# Mutating an antibody Fv against a DUF4258 protein

The target was a DUF4258 domain-containing protein from Thermodesulfobacteriota: MDLPYEPKKLETWIQEIRLLVSLEKVSLKKHCILRMRQRRISIDEFKEAMSHAKIVEYYQDDYPLPSALILGFTALGRPLHAVAALDQNSEMLWIITLYEPTIELWDDQFKNRK

The starting Fv, numbered sequentially within VH and within VL, was: VH: QVQLQQSGAELMKPGASVKISCKSTGYSLDLYPLEWIKQRPGHGLEWIGEILPANIEPNYNEKFKGKATFTADTSSNTAYMQLSSLTFEDSAVYYCARPTPGDLPMSLGYWGQGTSVTVSS VL: DIVMTQSPSSLSASLGGRVTITCKASQDIDDSLGWYQHRPGKGPRLLIHYDGGLPPGIPSRFSGGGSGRDYSFNISNLEPEDIATYYCLQNFDDSTFGGGTKLEIK

Backbone model:
């Protein structure tokens, strides 16, 4: 688990992520699109879950961009995890990994690994 | 800095099984898919498949289904590939590799050092 | 499966020279192709991103381009450390390497 990050910087980071989602400035890697189809995750479910996402883990030193594991829920309560990288130069949110977490591997809140 | 450290060389008999490890440092293993690649002399590089360690969700090249099995232990930040029913054609160097963020599609920017598997009687 | 046809299978060139390697995909792969170097005794490394960009630390004498089904890779001002086998990799649908191009420098 990474060291705690300054709460105000994390708040700013997640607010920027949510803003980019609302502006549809999100790039889904081909791998993520294929996984969405396999897991029957619609683009609307993805956008809904991510518009209220929270940071679960933040990786400031990831290369070439900082990344974070973020958590959101669809209207029907479906949990979604995404690994996202914020590219401030291109004003784009890159979705690197997208999946539905399971209780076999995660706690009831989907915030801590078992 | 991201590193993928693979287990050492293996000398195996036909019909045996071998398990190759790939330990990540510098990032949590479950952030990215992990790719497995075979380099057989005279045959170039072949993609074996990938695993999403966060869900333990493998995707195999059809050619390697039944031959390769991917697992991961995220608590030790280590992924594994098991090769079963070894034949002389499984003699190769095997690599793990990780994509980099910011590219579409993700290019494989981090590579392990390779694990040599030699199958001989 | 998407087949990547890489040409030529081998090249011989002079120091300071220029070489071109091509990959042709069996279908449109929407620029989802990268280029990799595999030097003897070392692991493979990424040289060219799918969009033609260079990872940090890769010299600008390496370049790549193309679209659709047809992609090219160039090395200018050849140096001795460029002796290697070069591969394209598509990851539009699963992943498929080209057959490789072994480069020798005279």
């Amino acid at each position: 688990m990474d060291l705690p990050y300054e709460p105000k910087k994390l708040e700013t980071w997640i607010q920027e992520i949510r803003l980019l989602v609302s502006l549809e400035k999100v790039s889904l890697k081909k791998h993520c699109i294929l996984r969405m189809r396999q897991r029957r995750i619609s683009i609307d479910e993805f956008k809904e879950a991510m518009s209220h996402a929270k940071i679960v883990e933040y990786y400031q030193d990831d290369y070439p961009l900082p990344s974070a594991l973020i958590l959101g829920f669809t209207a029907l309560g479906r949990p979604l995890h995404a690994v996202a990288a914020l590219d401030q130069n291109s004003e784009m949110l890159w979705i690197i990994t997208l999946y539905e977490p399971t209780i076999e591997l995660w706690d009831d809140q989907f915030k801590n690994r078992k | 800095q991201v590193q993928l450290q693979q287990s050492g060389a293996e000398l195996m008999k036909p019909g045996a099984s071998v398990k190759i490890s790939c330990k990540s440092t510098g990032y949590s293993l479950d952030l990215y898919p992990l790719e497995w690649i075979k380099q057989r002399p005279g045959h170039g590089l072949e993609w074996i498949g990938e695993i999403l360690p966060a869900n333990i969700e493998p995707n195999y090249n059809e050619k390697f289904k039944g031959k390769a099995t991917f697992t991961a232990d995220t608590s030790s930040n280590t992924a594994y590939m098991q090769l079963s029913s070894l034949t002389f054609e499984d003699s190769a160097v095997y690599y793990c590799a990780r994509p980099t963020p910011g590219d579409l599609p993700m290019s494989l920017g981090y590579w392990g050092q390779g694990t040599s598997v030699t199958v001989s009687s | 499966d998407i087949v990547m046809t890489q040409s030529p299978s081998s090249l011989s060139a002079s120091l300071g020279g220029r070489v071109t390697i091509t990959c042709k995909a069996s279908q449109d792969i929407d620029d989802s192709l990268g280029w990799y170097q595999h030097r003897p005794g070392k692991g493979p490394r990424l040289l060219i991103h799918y969009d033609g960009g260079l990872p940090p630390g890769i010299p600008s004498r390496f370049s790549g381009g193309g679209s659709g089904r047809d992609y090219s890779f160039n090395i200018s001002n050849l140096e001795p450390e460029d002796i290697a086998t070069y591969y394209c990799l598509q990851n539009f649908d699963d992943s498929t390497f080209g057959g490789g191009t072994k480069l020798e420098i005279k």

All structures and binding effects here were computed, and only experiments could confirm them.

1. The first variant changed A to S at VH position 54 (CDR-H2), R to S at VH position 98 (CDR-H3) and D to N at VL position 93 (CDR-L3); predicted affinity decreased relative to the starting design. Neither Fv could be placed reliably on the target, so contacts offered no explanation. The starting design remained the incumbent, the best design so far.

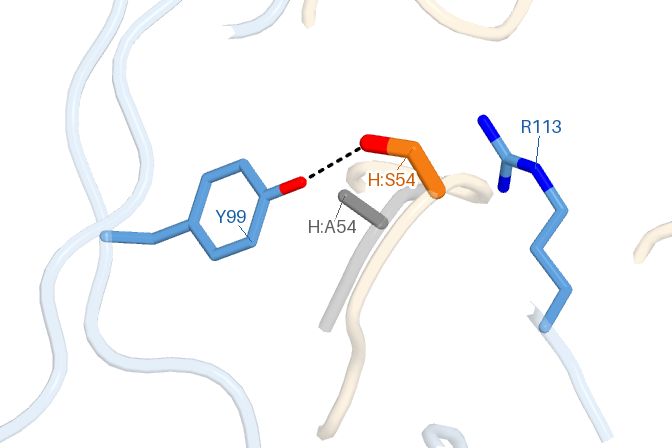
VH A to S at position 54 near target Y99 and R113, with the old side chain gray, the new one orange and target residues blue. These views use one predicted model apiece and draw its polar contacts as dashes; the text follows the consensus of the predictions, so the two can differ.

2. After R to M at VH position 98 and G to N at VH position 102, both in CDR-H3, modelled binding moved downward. The pair removed a positive charge and a flexible glycine, but the binding geometry was too uncertain to blame either change. Both were dropped.

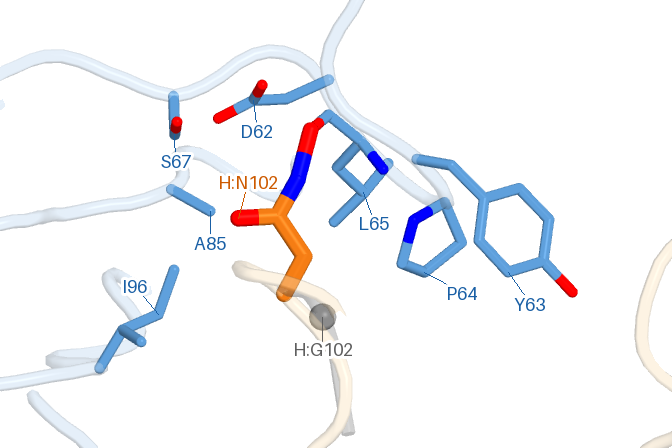
VH G to N at position 102 near target Y63, P64, L65 and I96, with the old binder laid onto the new pose.

3. Combining E to T at VH position 57 (CDR-H2) with D to S at VL position 93 weakened the predicted interaction. Acidic side chains gave way to small hydroxyl-bearing ones, again without a dependable pose to interpret. The incumbent stood.

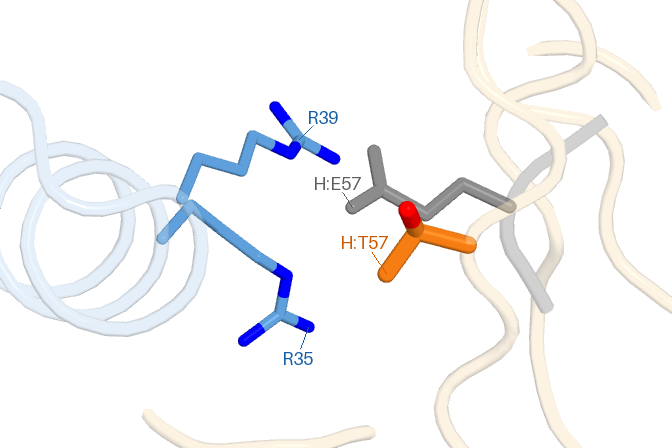
VH E to T at position 57, with target R35 and R39.

4. For A to M at VH position 54, E to Y at VH position 57 and G to E at VH position 102, predicted affinity was compromised. Each side chain grew, but the Fv still had no well-defined placement, and the cause stayed unknown. None was kept.

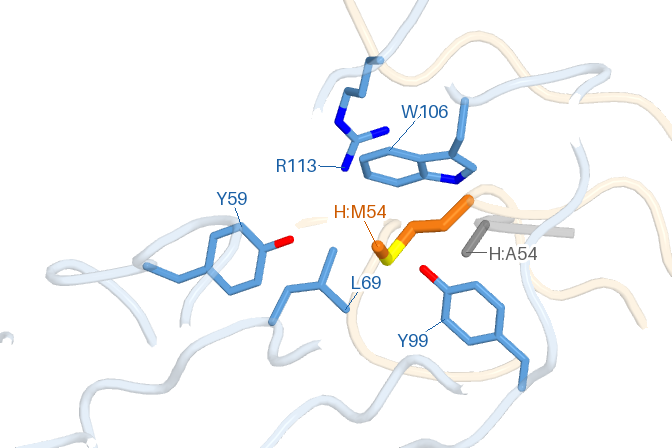
VH A to M at position 54, with target Y59, L69, Y99, W106 and R113.

5. Introduced together into VH, P to E at position 33 (CDR-H1), L to F at position 104 and P to T at position 105 (both CDR-H3) produced a gain in predicted binding. A credible pose now emerged. VH E33 formed a salt bridge with target R39 on a helix, and VH F104 lay against target K29 and W94, where a nonpolar ring could cover the lysine's hydrocarbon stem and the tryptophan. VH T105 made no consistent contact, although replacing proline may have freed the loop. The credit could not be divided, and the whole variant became the incumbent.

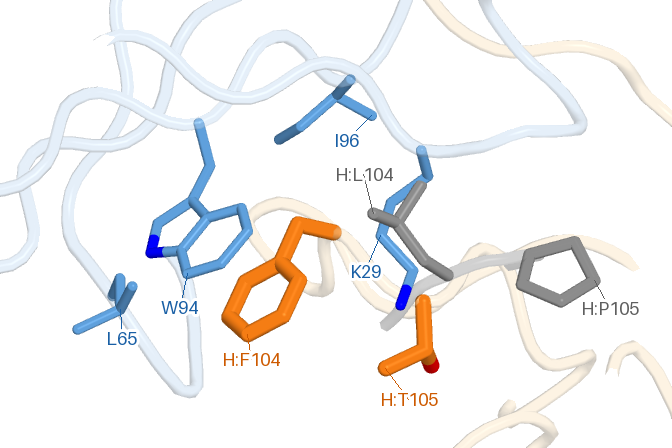
VH L to F at position 104 and P to T at position 105 near target K29, L65, W94 and I96, with the old binder laid onto the new pose.

6. The next variant carried G to S at VH position 102 and F to E at VL position 92 (CDR-L3); predicted affinity roughly matched the incumbent's. VH G102 had skimmed the target around D62 to S67, whereas the serine held no lasting contact. VL F92 had rested on target K30, but the glutamate only grazed K30 and L34. The pose shifted: VH E33 gained bonds to target H31 and R35, contacts with target Y63 were lost, and VH D30 approached the like-charged target E57. Gains and losses perhaps cancelled, and the incumbent was retained.

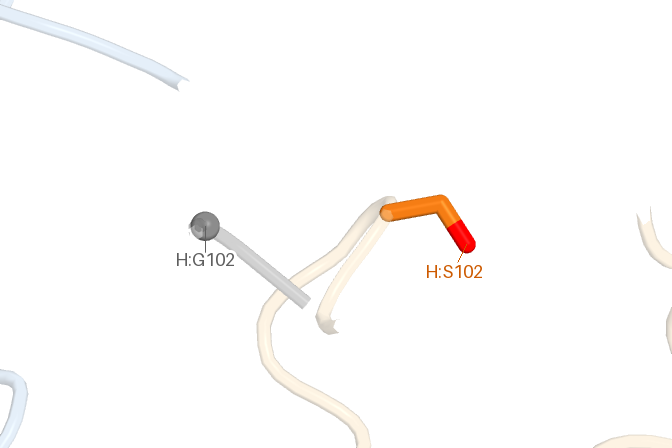
VH G to S at position 102, with the old binder laid onto the new pose and no target residue near enough to draw.

7. With L to V at VH position 31 and Y to L at VH position 32 (both CDR-H1), plus D to L at VL position 93, computed binding moved upward. VH V31 preserved the leucine's contacts with target Y59, L69 and V83, while VH position 32 traded target I96 for V83. Compact aliphatic side chains plausibly suited this hydrophobic strand surface. VL position 93 touched the target helix only lightly before and after, though it shed a charge beside target L34. Elsewhere, VH Y27 gained a hydrogen bond to target D62, and the VL L54 backbone one to target Y63. All three mutations were carried forward.

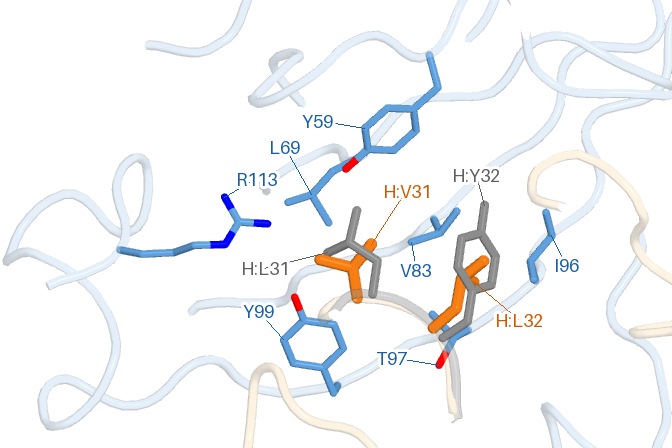
VH L to V at position 31 and Y to L at position 32, with target Y59, L69, V83 and I96.

8. In VL, S to Y at position 32 (CDR-L1) and F to L at position 92 together strengthened the predicted interaction. VL S32 had scarcely reached target K29; the longer tyrosine lay along K29 and H31 and hydrogen-bonded to the H31 backbone. VL L92 kept the contact with target K30 and a backbone hydrogen bond to H31, and added nonpolar contact with L34. Fuller coverage of the start of this helix probably helped. A salt bridge to target R35 was lost from VL D94 and gained by VH E33. This variant became the incumbent.

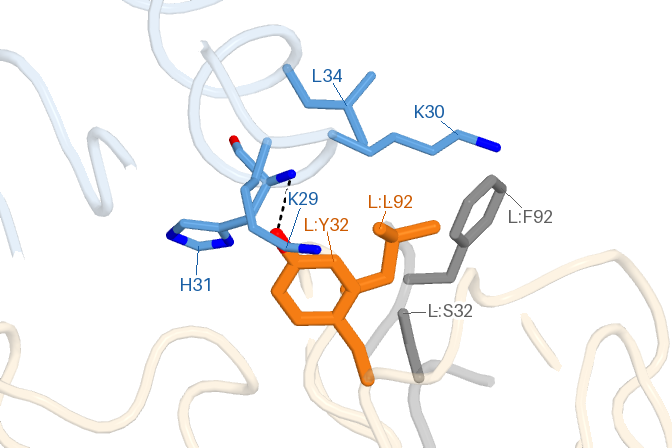
VL F to L at position 92 and S to Y at position 32, with target K29, K30, H31 and L34.

9. Predicted affinity for A to G at VH position 54 with F to I at VH position 104 was improved. The alanine had touched target Y99 and made a backbone hydrogen bond to W106; the glycine merely brushed target T102 and L105. The isoleucine kept target K29, W94 and I96 but gave up L65. Both smaller residues thus lost contacts, yet the backbones of VH D30 and V31 now hydrogen-bonded to target Y99, and framework VH T74 met target L105, while VH V31 left target L69 and V83. Less bulk may have let the Fv settle toward Y99. Both mutations were kept.

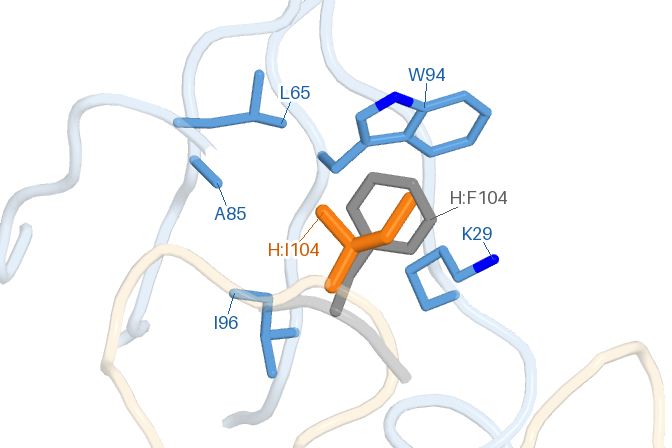
VH F to I at position 104, with target K29, L65, A85, W94 and I96.

10. Introduced into the incumbent, G to L at VH position 102, M to L at VH position 106 (CDR-H3) and Y to S at VL position 32 produced a large loss in predicted binding. VH G102 had shared a backbone hydrogen bond with target L65; the leucine instead pressed against target D62, Y63, L65, P66 and S67. VH L106 touched target H31 and I96 as methionine had. VL S32 forfeited the tyrosine's packing and hydrogen bond, and the CDR-H1 backbone bonds to target Y99 vanished. Serine at VH position 102 had been tolerated in variant 6, so the likelier causes were leucine's bulk and the missing tyrosine. The variant was discarded.

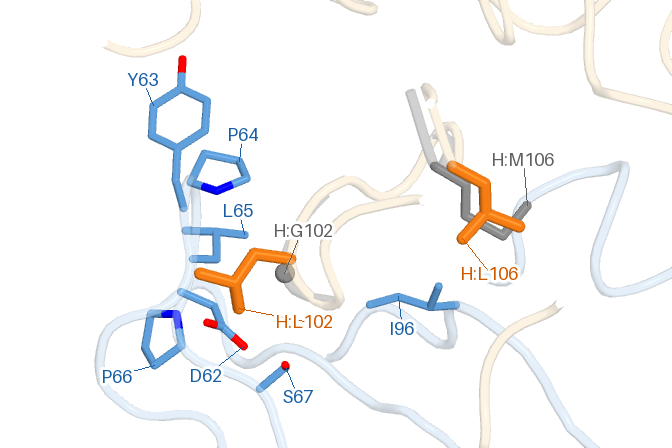
VH G to L at position 102 and M to L at position 106, with target D62 through S67 and I96.

11. This variant changed E to Y at VH position 50 and G to L at VH position 54 (both CDR-H2), and L to Y at VL position 54 (CDR-L2); predicted affinity decreased sharply. VH Y50 leaned on target R35 but could not replace the glutamate's salt bridge. VH L54 reached target W106 and R113, while CDR-H1 lost hydrogen bonds to target R113 and Y99. Crowding was a reasonable inference, since every variant enlarging VH position 54 had fared worse, though always alongside other mutations. VL position 54 kept its bond to target Y63, which used the binder's backbone. The incumbent stayed.

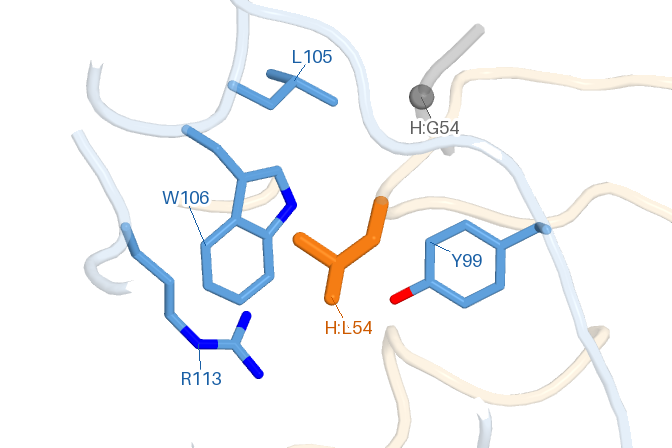
VH G to L at position 54 near target Y99, L105, W106 and R113, with the old binder laid onto the new pose.

12. After D to E at position 30 (CDR-L1), L to I at position 54 and L to E at position 92, all in VL, modelled binding moved downward. Both glutamates formed salt bridges with target K30, which their predecessors had simply rested against, and VL I54 retained the backbone bond to target Y63. However, VL position 92 lost target L34 and H31, VH E33 lost target R39, and VH V31 lost target Y59 and Y99. Salt bridges to a flexible lysine often yield little once water is displaced, and these apparently did not cover the losses. Nothing was kept.

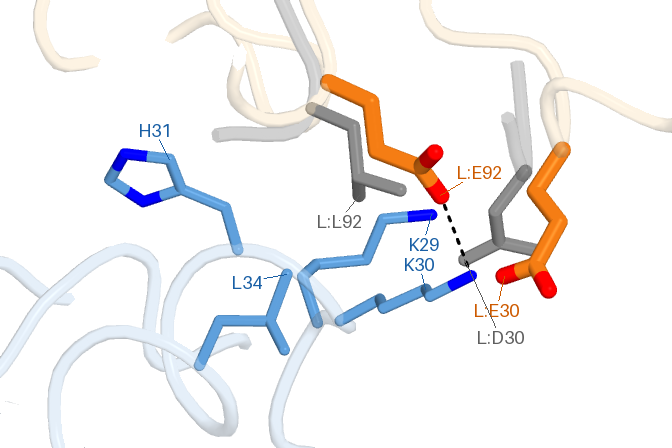
VL L to E at position 92 and D to E at position 30, with target K29, K30, H31 and L34.

13. Pairing D to E at VL position 30 with P to L at VL position 55 (CDR-L2) weakened the predicted interaction. VL E30 again added a salt bridge to target K30. VL P55 had sat against target Y63, a common pairing of proline with an aromatic ring, whereas leucine hardly reached it. The links from VH E33 to target R39 and from VH V31 to target Y99 broke again, hinting that the shared glutamate pulled the Fv out of position, though it was never tested alone. The incumbent was unchanged.

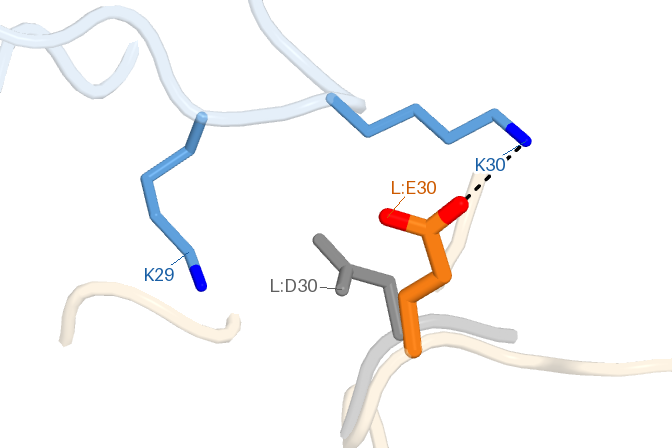
VL D to E at position 30, with target K29 and K30.

14. For S to L at VH position 28 (CDR-H1) with I to F at VH position 104, predicted affinity was compromised. The leucine touched target R113 but lacked serine's hydrogen bond to it. The phenylalanine kept target K29 and W94, exchanging I96 for L65 and A85. The contacts from VH D30 and V31 to target Y99 and from VH T74 to target L105 disappeared, reversing the gains of variant 9 although VH G54 remained. Phenylalanine had been workable in variant 5, but isoleucine appeared to seat the Fv better. Both mutations were rejected.

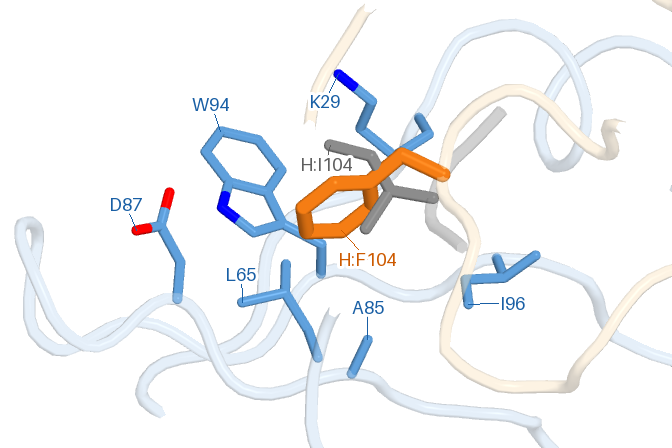
VH I to F at position 104, with target K29, L65, A85, W94 and I96.

The best design overall was variant 9, which accumulated the mutations of variants 5, 7, 8 and 9. It had a confidently modelled interface and was predicted to bind far better than the start: VH: QVQLQQSGAELMKPGASVKISCKSTGYSLDVLELEWIKQRPGHGLEWIGEILPGNIEPNYNEKFKGKATFTADTSSNTAYMQLSSLTFEDSAVYYCARPTPGDITMSLGYWGQGTSVTVSS VL: DIVMTQSPSSLSASLGGRVTITCKASQDIDDYLGWYQHRPGKGPRLLIHYDGGLPPGIPSRFSGGGSGRDYSFNISNLEPEDIATYYCLQNLLDSTFGGGTKLEIK

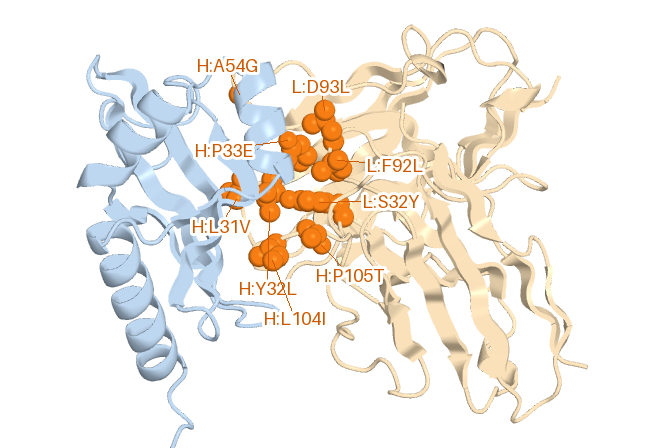
The final complex, with the target pale blue, the binder pale orange and side chains that differ from the start as orange spheres.

For this target, the predictions favored acidic residues at VH positions 33 and 50, facing target R35 and R39, with VL Y32, L92 and L93 covering target K29 and the adjoining helix. The target's strands suited moderately sized hydrophobic residues: VH V31 at Y59, VH L32 at V83, VH I104 at W94 and I96, and VH M106 at I96. Glycine at VH position 102 lay along target L65, and VL H49, P55 and P56 met target Y63. Near the target's C-terminus, the favored arrangement had glycine at VH position 54, polar VH S28 and D30 at target R113, and the CDR-H1 backbone bonded to target Y99.

The predictions disfavored bulk at VH positions 54 and 102, loss of the VH E50 charge or the VL Y32 ring, and glutamates aimed at target K30, which never accompanied a gain. Because mutations always came in groups, these preferences remained inferences. The most consistent warning sign was loss of the VH V31 backbone bond to target Y99, seen in every variant made from the best design, each of which was predicted to bind more weakly.